A tryptophan lies amid the helices that form the binding site on the NUDIX hydrolase domain-like protein from Ophiocordyceps. Phenylalanines and leucines continue the nonpolar surface around its indole ring, and several arginines add positive charge. All structures and binding effects described here are computed, not measured, and may be mistaken.

The target sequence, possibly one domain of the protein, is: MDINTFREEWARVHCEYNERVETLSRRKNELITSISQLSHQLSELNRLASTSERQRSAILFRRPVSHRGRFNLGCLGEDMAVMVSRTQDLTRSKEAAEAELRDVEAQLTAARVRFARELSRLRQ

The starting design is a minibinder of 63 residues: SEIQRLLKKIKDLIQQEKEAAEREARLRARGLSEAAVRRYIRRLQREFAEAIRQVNEVLAALS

The predicted pose of the binder on its target:
């Protein structure tokens, strides 16, 4: 293959590869950002859940002397149930994002494999 | 030629990356640490990018 033909074919094959990599890399970066945000939200929920449990424990062990000061323990239970449900939702979302990230990384490897196959034609 | 050497190097690096990715997947399935294999894969990807740059440099020198 003469050098001018190689230059043209290289430019085409390399451009196609770069376009594929750009698309996948954008998605990869979005997933990395999303996983970081989900991790932060989970950390915050764990902190709030710990605070809520201390507050509930303090209320349960320090009951009002009269019924006039009764705390709504059902409301505290509902807050904990919401936190548990939200934690489960965020955990599932994070796990899904991590799975997609692995798939995107596999697709990046596949794009490189395809690039290598195209290059084998140029070696002839 | 230098271009042919670089194309072979790129192909070899991609094969090594594919094999390392398979090893990474086996370690993950067994619950074992994959950190060393992931560092190796990143190194291969850097070498791949460098080889690409070298092809472009050779082509620019021949223009």
């Amino acid at each position: 293959m003469d050098i001018n033909t190689f230059r043209e074919e290289w430019a085409r094959v390399h451009c196609e590869y770069n376009e594929r990599v750009e698309t996948l890399s954008r998605r990869k970066n979005e997933l990395i950002t999303s996983i970081s945000q989900l991790s932060h939200q989970l950390s915050e929920l764990n902190r709030l859940a710990s605070t809520s449990e201390r507050q509930r424990s303090a209320i349960l062990f320090r009951r009002p002397v009269s019924h006039r000061g009764r705390f709504n323990l059902g409301c505290l239970g509902e807050d904990m149930a919401v936190m548990v449900s939200r934690t489960q939702d965020l955990t599932r979302s994070k796990e899904a994002a991590e799975a997609e990230l692995r798939d995107v990384e596999a697709q990046l490897t596949a794009a490189r494999v395809r690039f290598a196959r195209e290059l084998s034609r140029l070696r002839q | 030629s230098e271009i042919q050497r670089l194309l072979k190097k790129i192909k070899d690096l991609i094969q090594q990356e594919k094999e390392a990715a398979e090893r990474e997947a086996r370690l993950r399935a067994r619950g074992l640490s994959e950190a060393a294999v992931r560092r190796y894969i990143r190194r291969l990807q850097r070498e791949f990018a460098e080889a690409i740059r070298q092809v472009n440099e050779v082509l620019a020198a021949l223009s």

Two binder helices meet the target. On the first, Ile3, Leu7, Ile10 and Ile14 form a nonpolar ridge running from target Phe6 past Leu119 to Ala116, and Glu17 pairs with target Arg112. On the second, Ile52, Val55, Asn56 and Leu59 surround the tryptophan, target Trp10. This design is the initial running best.

The first trial, I3L/Q45V, comes out far behind in the prediction. In the starting design, binder Ile3 rests against target Phe6 and binder Gln45 against target Arg112, whereas the variant cannot be placed reliably. Leucine moves a branch point and valine replaces a long polar side chain with a short nonpolar one, so either could disturb the fit.

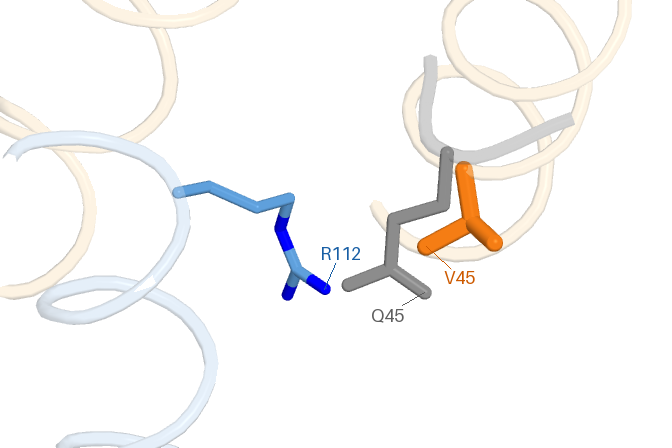
Q45V is overlaid on the earlier pose beside target Arg112, with the old side chain gray, the new one orange and target residues blue. Dashes in these pictures mark polar contacts in a single prediction; only those that persist from model to model count as bonds in the text.

I52P/N56P is far inferior by the score. Binder Ile52 ordinarily nestles among target Trp10, His14 and Phe115, while Asn56 hydrogen-bonds to the tryptophan. No dependable complex emerges with the prolines, which lack a backbone amide hydrogen and probably distort the second helix as well as removing those side chains.

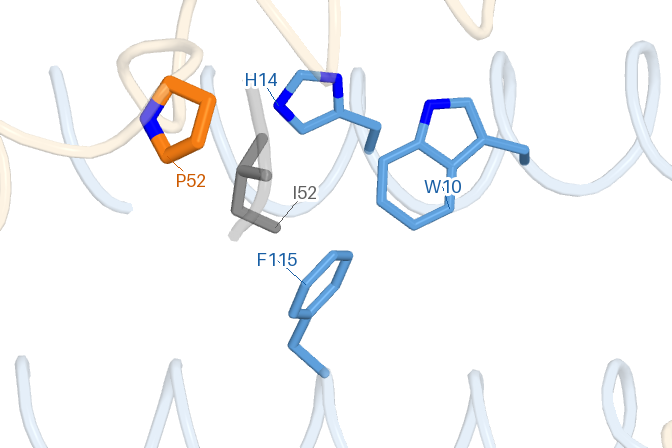
I52P is overlaid on the earlier pose with target Trp10, His14 and Phe115.

With I14V/E17Y, predicted affinity is much lower. Binder Ile14 had touched target Arg112, Val113 and Ala116, and Glu17 had made a salt bridge to Arg112 and a hydrogen bond to target Thr109. Valine has less reach and tyrosine no charge, but the variant's position is too uncertain to show what survives.

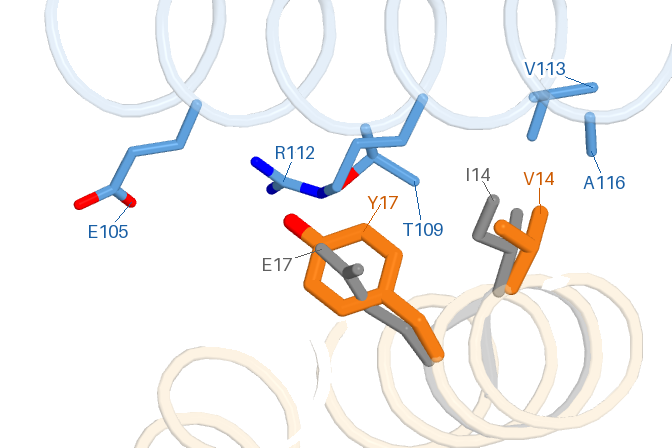
I14V/E17Y is overlaid on the earlier pose with target Glu105, Thr109, Arg112, Val113 and Ala116.

E17Y alone is predicted to be severely damaging, again leaving the binding mode unresolved. The tyrosine is thus sufficient for a large loss, and the effect of I14V remains unknown. A bulky neutral ring is presumably a poor substitute for a carboxylate facing target Arg112.

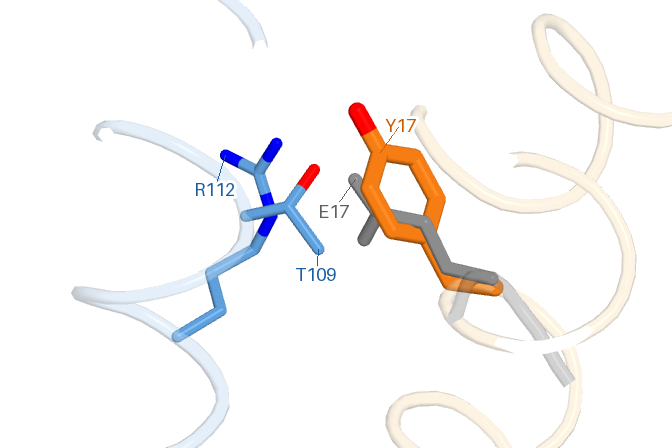
E17Y is overlaid on the earlier pose with target Thr109 and Arg112.

Under I3Y, the modelled interface deteriorates sharply. The contact between binder Ile3 and target Phe6 gives way to no trustworthy arrangement. Although aromatic rings often pair well, this spot may suit a compact aliphatic group better than a rigid phenol.

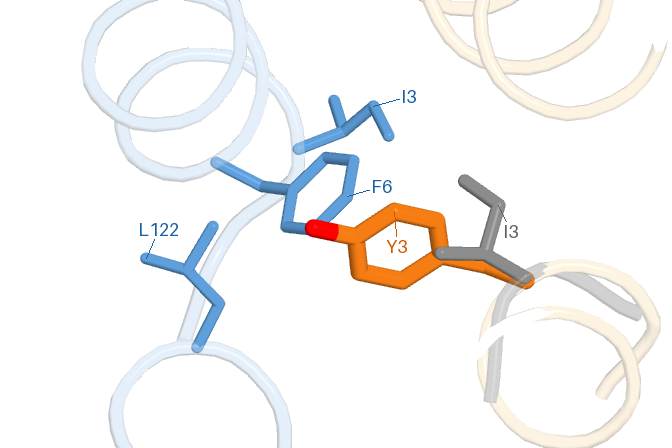
Binder mutation I3Y is overlaid on the earlier pose with target Ile3, Phe6 and Leu122.

The mutation L59A falls far behind in the prediction. Binder Leu59 lies against target Phe6 and Trp10 and has a backbone hydrogen bond with target Arg7, while the alanine variant has no well-defined placement. Since alanine retains the backbone groups, lost nonpolar cover over the aromatic rings is the likelier cause.

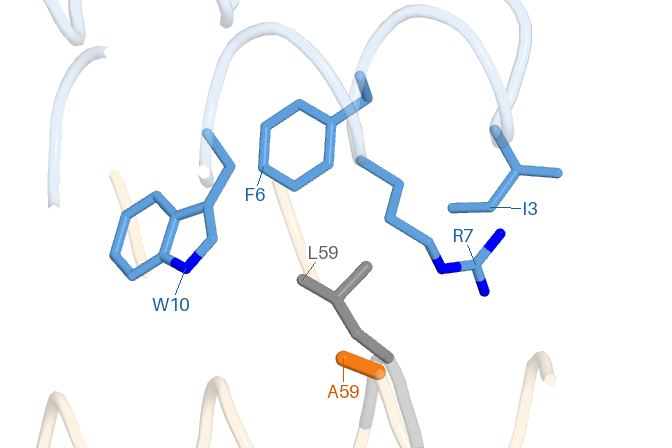
L59A is overlaid on the earlier pose with target Ile3, Phe6, Arg7 and Trp10.

K11Y is predicted to be tolerated, ranking about level with the starting design, and is not carried forward. Binder Lys11 holds a positive charge near target Arg123, and tyrosine removes it and leans on target Ala116. These apparently helpful changes do not explain the absence of a gain.

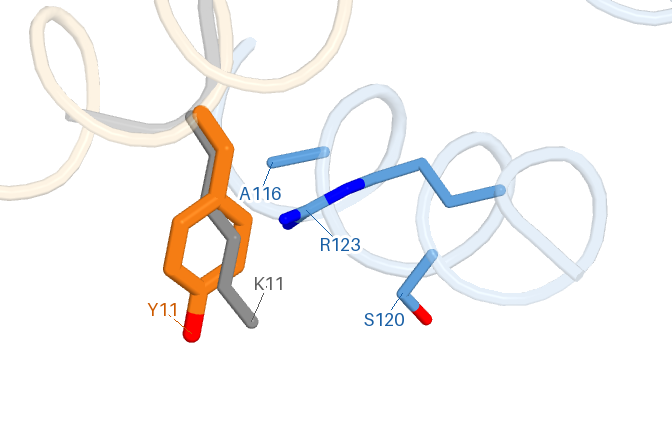
K11Y is shown with target Ala116, Ser120 and Arg123.

For I14N/E17Q, predicted affinity is far lower, and the new contacts cannot be assigned. Asparagine puts a polar amide where binder Ile14 met target Val113 and Ala116, while glutamine keeps the shape of Glu17 without its charge toward target Arg112. Either change could be responsible.

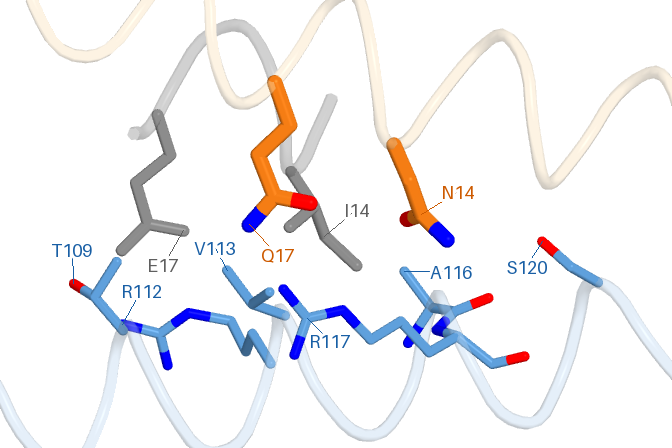
I14N/E17Q is overlaid on the earlier pose with target Thr109, Arg112, Val113, Ala116, Arg117 and Ser120.

K8H/K11I comes out ahead in the prediction and becomes the running best. Binder Lys8 only grazed target Arg123, whereas His8 settles against it. Binder Ile11 removes the like charge near that arginine and fits against target Ala116, Leu119 and Ser120, plausibly completing the nonpolar ridge. Elsewhere, binder Arg28 gains a salt bridge to target Glu105, and Glu17 loses its hydrogen bond to target Thr109. Neither mutation can be credited alone.

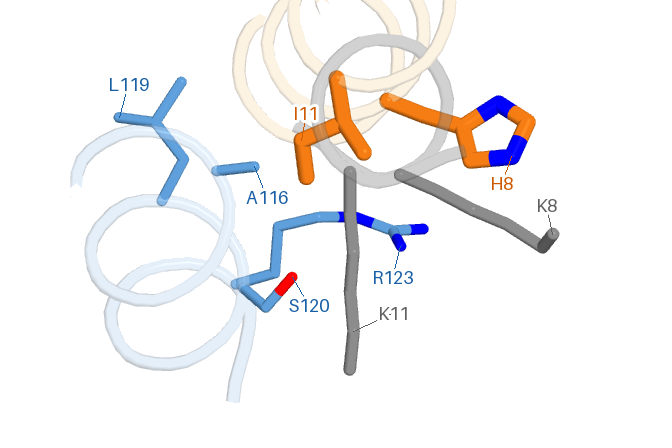
K8H/K11I is shown with target Ala116, Leu119, Ser120 and Arg123.

On this background, I3A/E17A is greatly inferior by the score and yields no credible docking. The alanines strip away the side chains that covered target Phe6 and paired with target Arg112. Widely separated parts of the interface probably suffer, in unknown proportions.

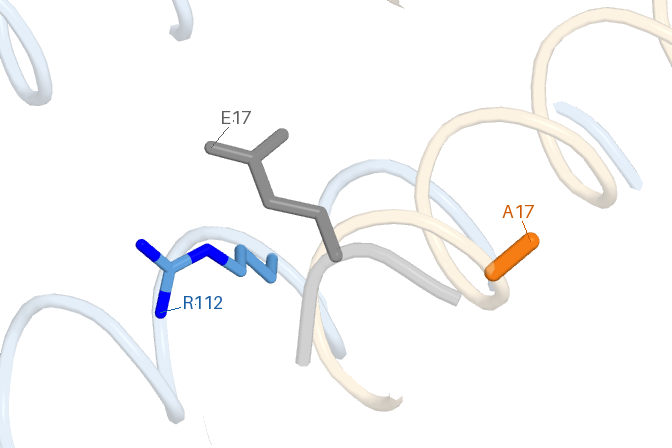
E17A is overlaid on the earlier pose with target Arg112.

L62W leaves predicted affinity essentially unchanged, so the running best keeps its leucine. Both side chains touch target Ile3, and the larger ring finds no further partner. Binder Arg28 gains contact with target Leu101 while binder Leu7 loses target Leu119. Extra bulk near the binder's C-terminus appears to offer little.

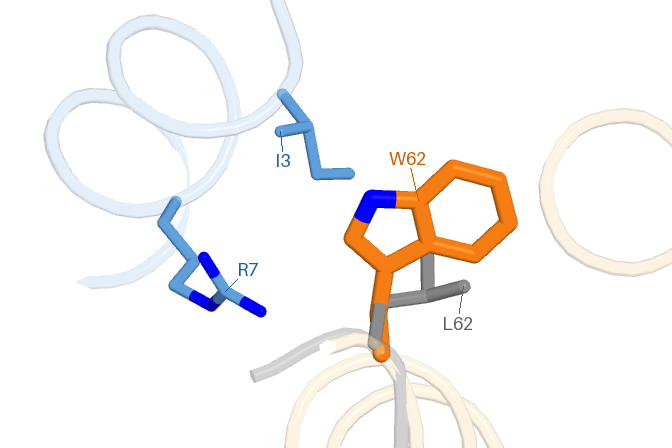
L62W is shown with target Ile3 and Arg7.

With H8W/N56F, the modelled interface deteriorates greatly, and the binder's location becomes uncertain. Phenylalanine cannot reproduce the hydrogen bond from binder Asn56 to target Trp10, and tryptophan may be too large where His8 met target Arg123. The trial does not separate these explanations.

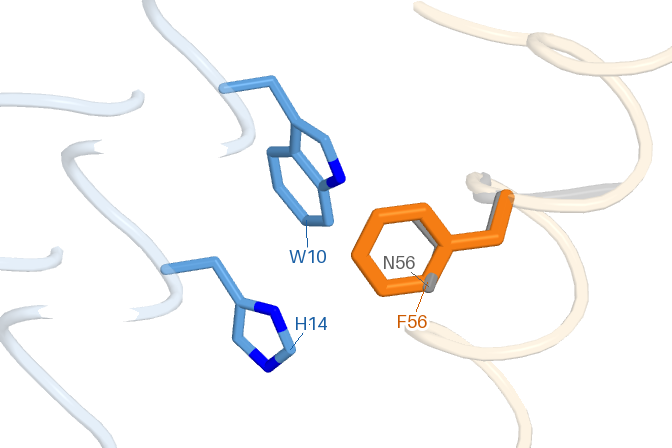
N56F is overlaid on the earlier pose with target Trp10 and His14.

I11H is predicted to be damaging. Where binder Ile11 engaged target Ala116, Leu119 and Ser120, histidine merely brushes Arg123, and binder Leu7 also parts from target Trp10 and Leu122. Hydrogen bonds gained by binder His8 and Glu17 do not compensate. This single mutation supports the value of isoleucine, whose aliphatic shape seems to suit the patch better than a polar ring.

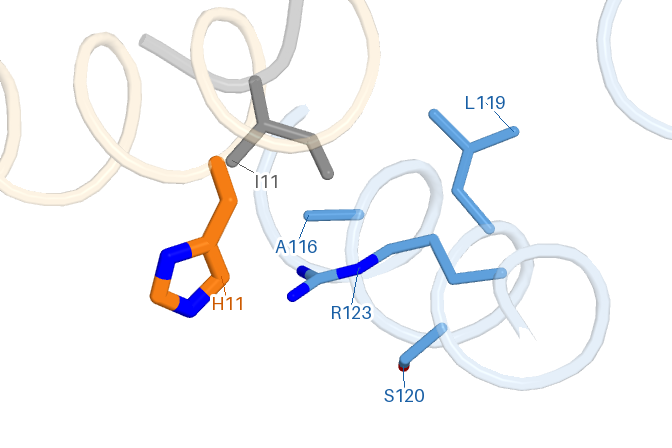
I11H is shown with target Ala116, Leu119, Ser120 and Arg123.

L62S comes out roughly even in the prediction and is not retained. Serine gives up the leucine's contact with target Ile3 and scarcely reaches target Arg7, and the bridge from binder Arg28 to target Glu105 also lapses. Taken with L62W, this suggests that position 62 contributes little.

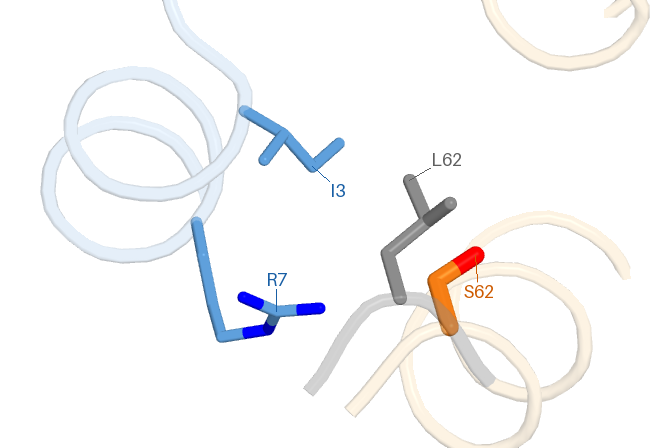
L62S is shown with target Ile3 and Arg7.

Predicted affinity is much lower for L59R/L62Y, which has no reliable bound arrangement. Arginine brings a charge to where binder Leu59 covered target Phe6 and Trp10, and tyrosine replaces the leucine beside target Ile3. The earlier single mutations make position 59 the stronger suspect, although neither of these substitutions is tested alone.

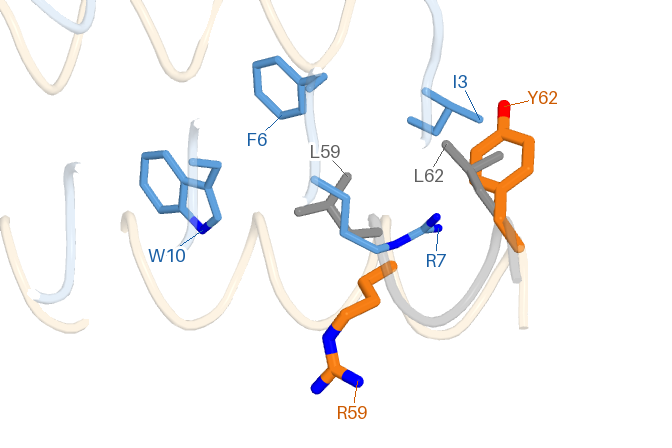
L59R/L62Y is overlaid on the earlier pose with target Ile3, Phe6, Arg7 and Trp10.

With K18D, the modelled interface improves, and the mutation joins K8H/K11I in the running best. Binder Lys18 lay against target Thr109 and Val113, whereas aspartate contacts target Arg112 and forms a salt bridge with it. That arginine now has both Glu17 and Asp18 of the binder as partners, a charge match that probably accounts for the gain.

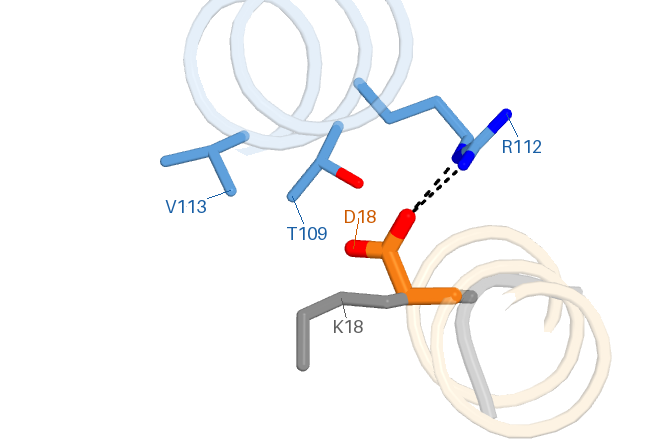
K18D is shown with target Thr109, Arg112 and Val113.

Q4E/D18K is inferior by the score. Binder Gln4 hydrogen-bonds to both the backbone and side chain of target Arg123, and glutamate trades these bonds for a salt bridge. The restored Lys18 forfeits the bridge to target Arg112 and only skims Thr109 and Val113. Reversing a favorable mutation could explain the decline, so the effect of Q4E remains open.

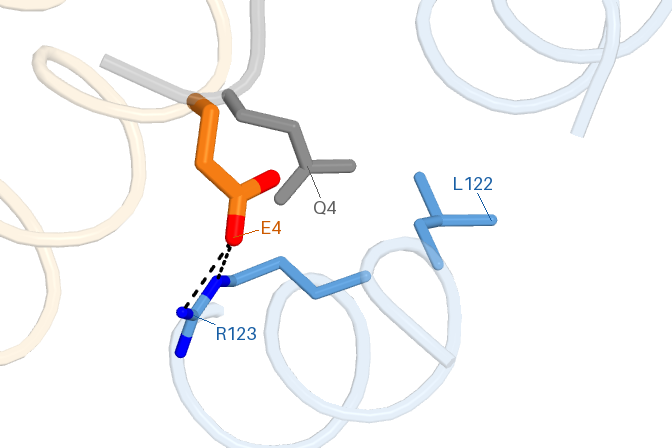
Q4E is shown with target Leu122 and Arg123.

I3Y/I14F comes out far behind in the prediction. Binder Tyr3 keeps the contact with target Phe6 and adds target Ile3, while binder Phe14 retains target Phe115 and Ala116 but loses Arg112. Binder Gln4 also loses its hydrogen bond to the target backbone. The larger rings may displace the first helix, but I3Y was already very costly alone, so I14F cannot be judged separately.

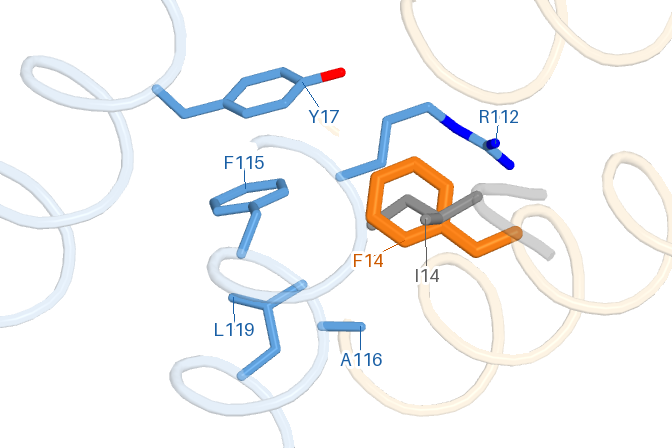
I14F is shown with target Tyr17, Arg112, Phe115, Ala116 and Leu119.

The best design overall carries K8H/K11I/K18D and ranks far ahead of the starting design, with a confidently predicted interface. Its sequence is: SEIQRLLHKIIDLIQQEDEAAEREARLRARGLSEAAVRRYIRRLQREFAEAIRQVNEVLAALS

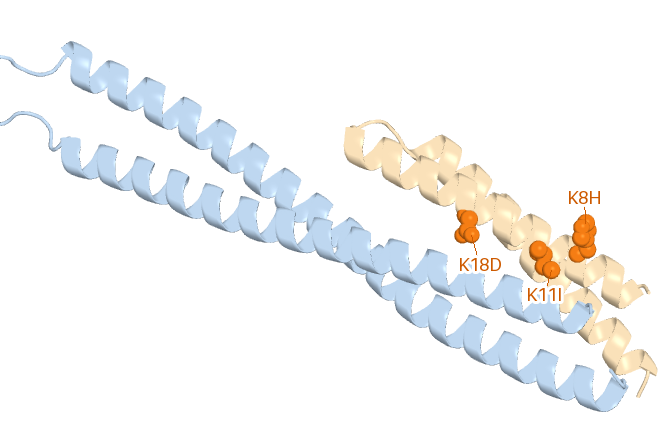
The whole final complex has the target in pale blue, the binder in pale orange and the K8H/K11I/K18D side chains as orange spheres.

For this target, the predictions favor an aliphatic core flanked by polar partners for the arginines. On the binder's first helix, they prefer isoleucine at position 3 against target Phe6 and at position 11 against target Ala116, Leu119 and Ser120. On the second, they prefer leucine at position 59 over target Phe6 and Trp10. Binder Ile14, Ile52 and the hydrogen-bonding Asn56 also appear worth keeping, though that evidence comes only from paired mutations.

Target Arg112 is best served by carboxylates at binder positions 17 and 18, and target Arg123 is met by binder Gln4 and His8 in the best design. Position 62 accepts either a large or a small side chain. The predictions disfavor tyrosine at binder positions 3 and 17, histidine in place of Ile11, lysine at position 18, shortening Leu59 to alanine, and prolines within the second helix.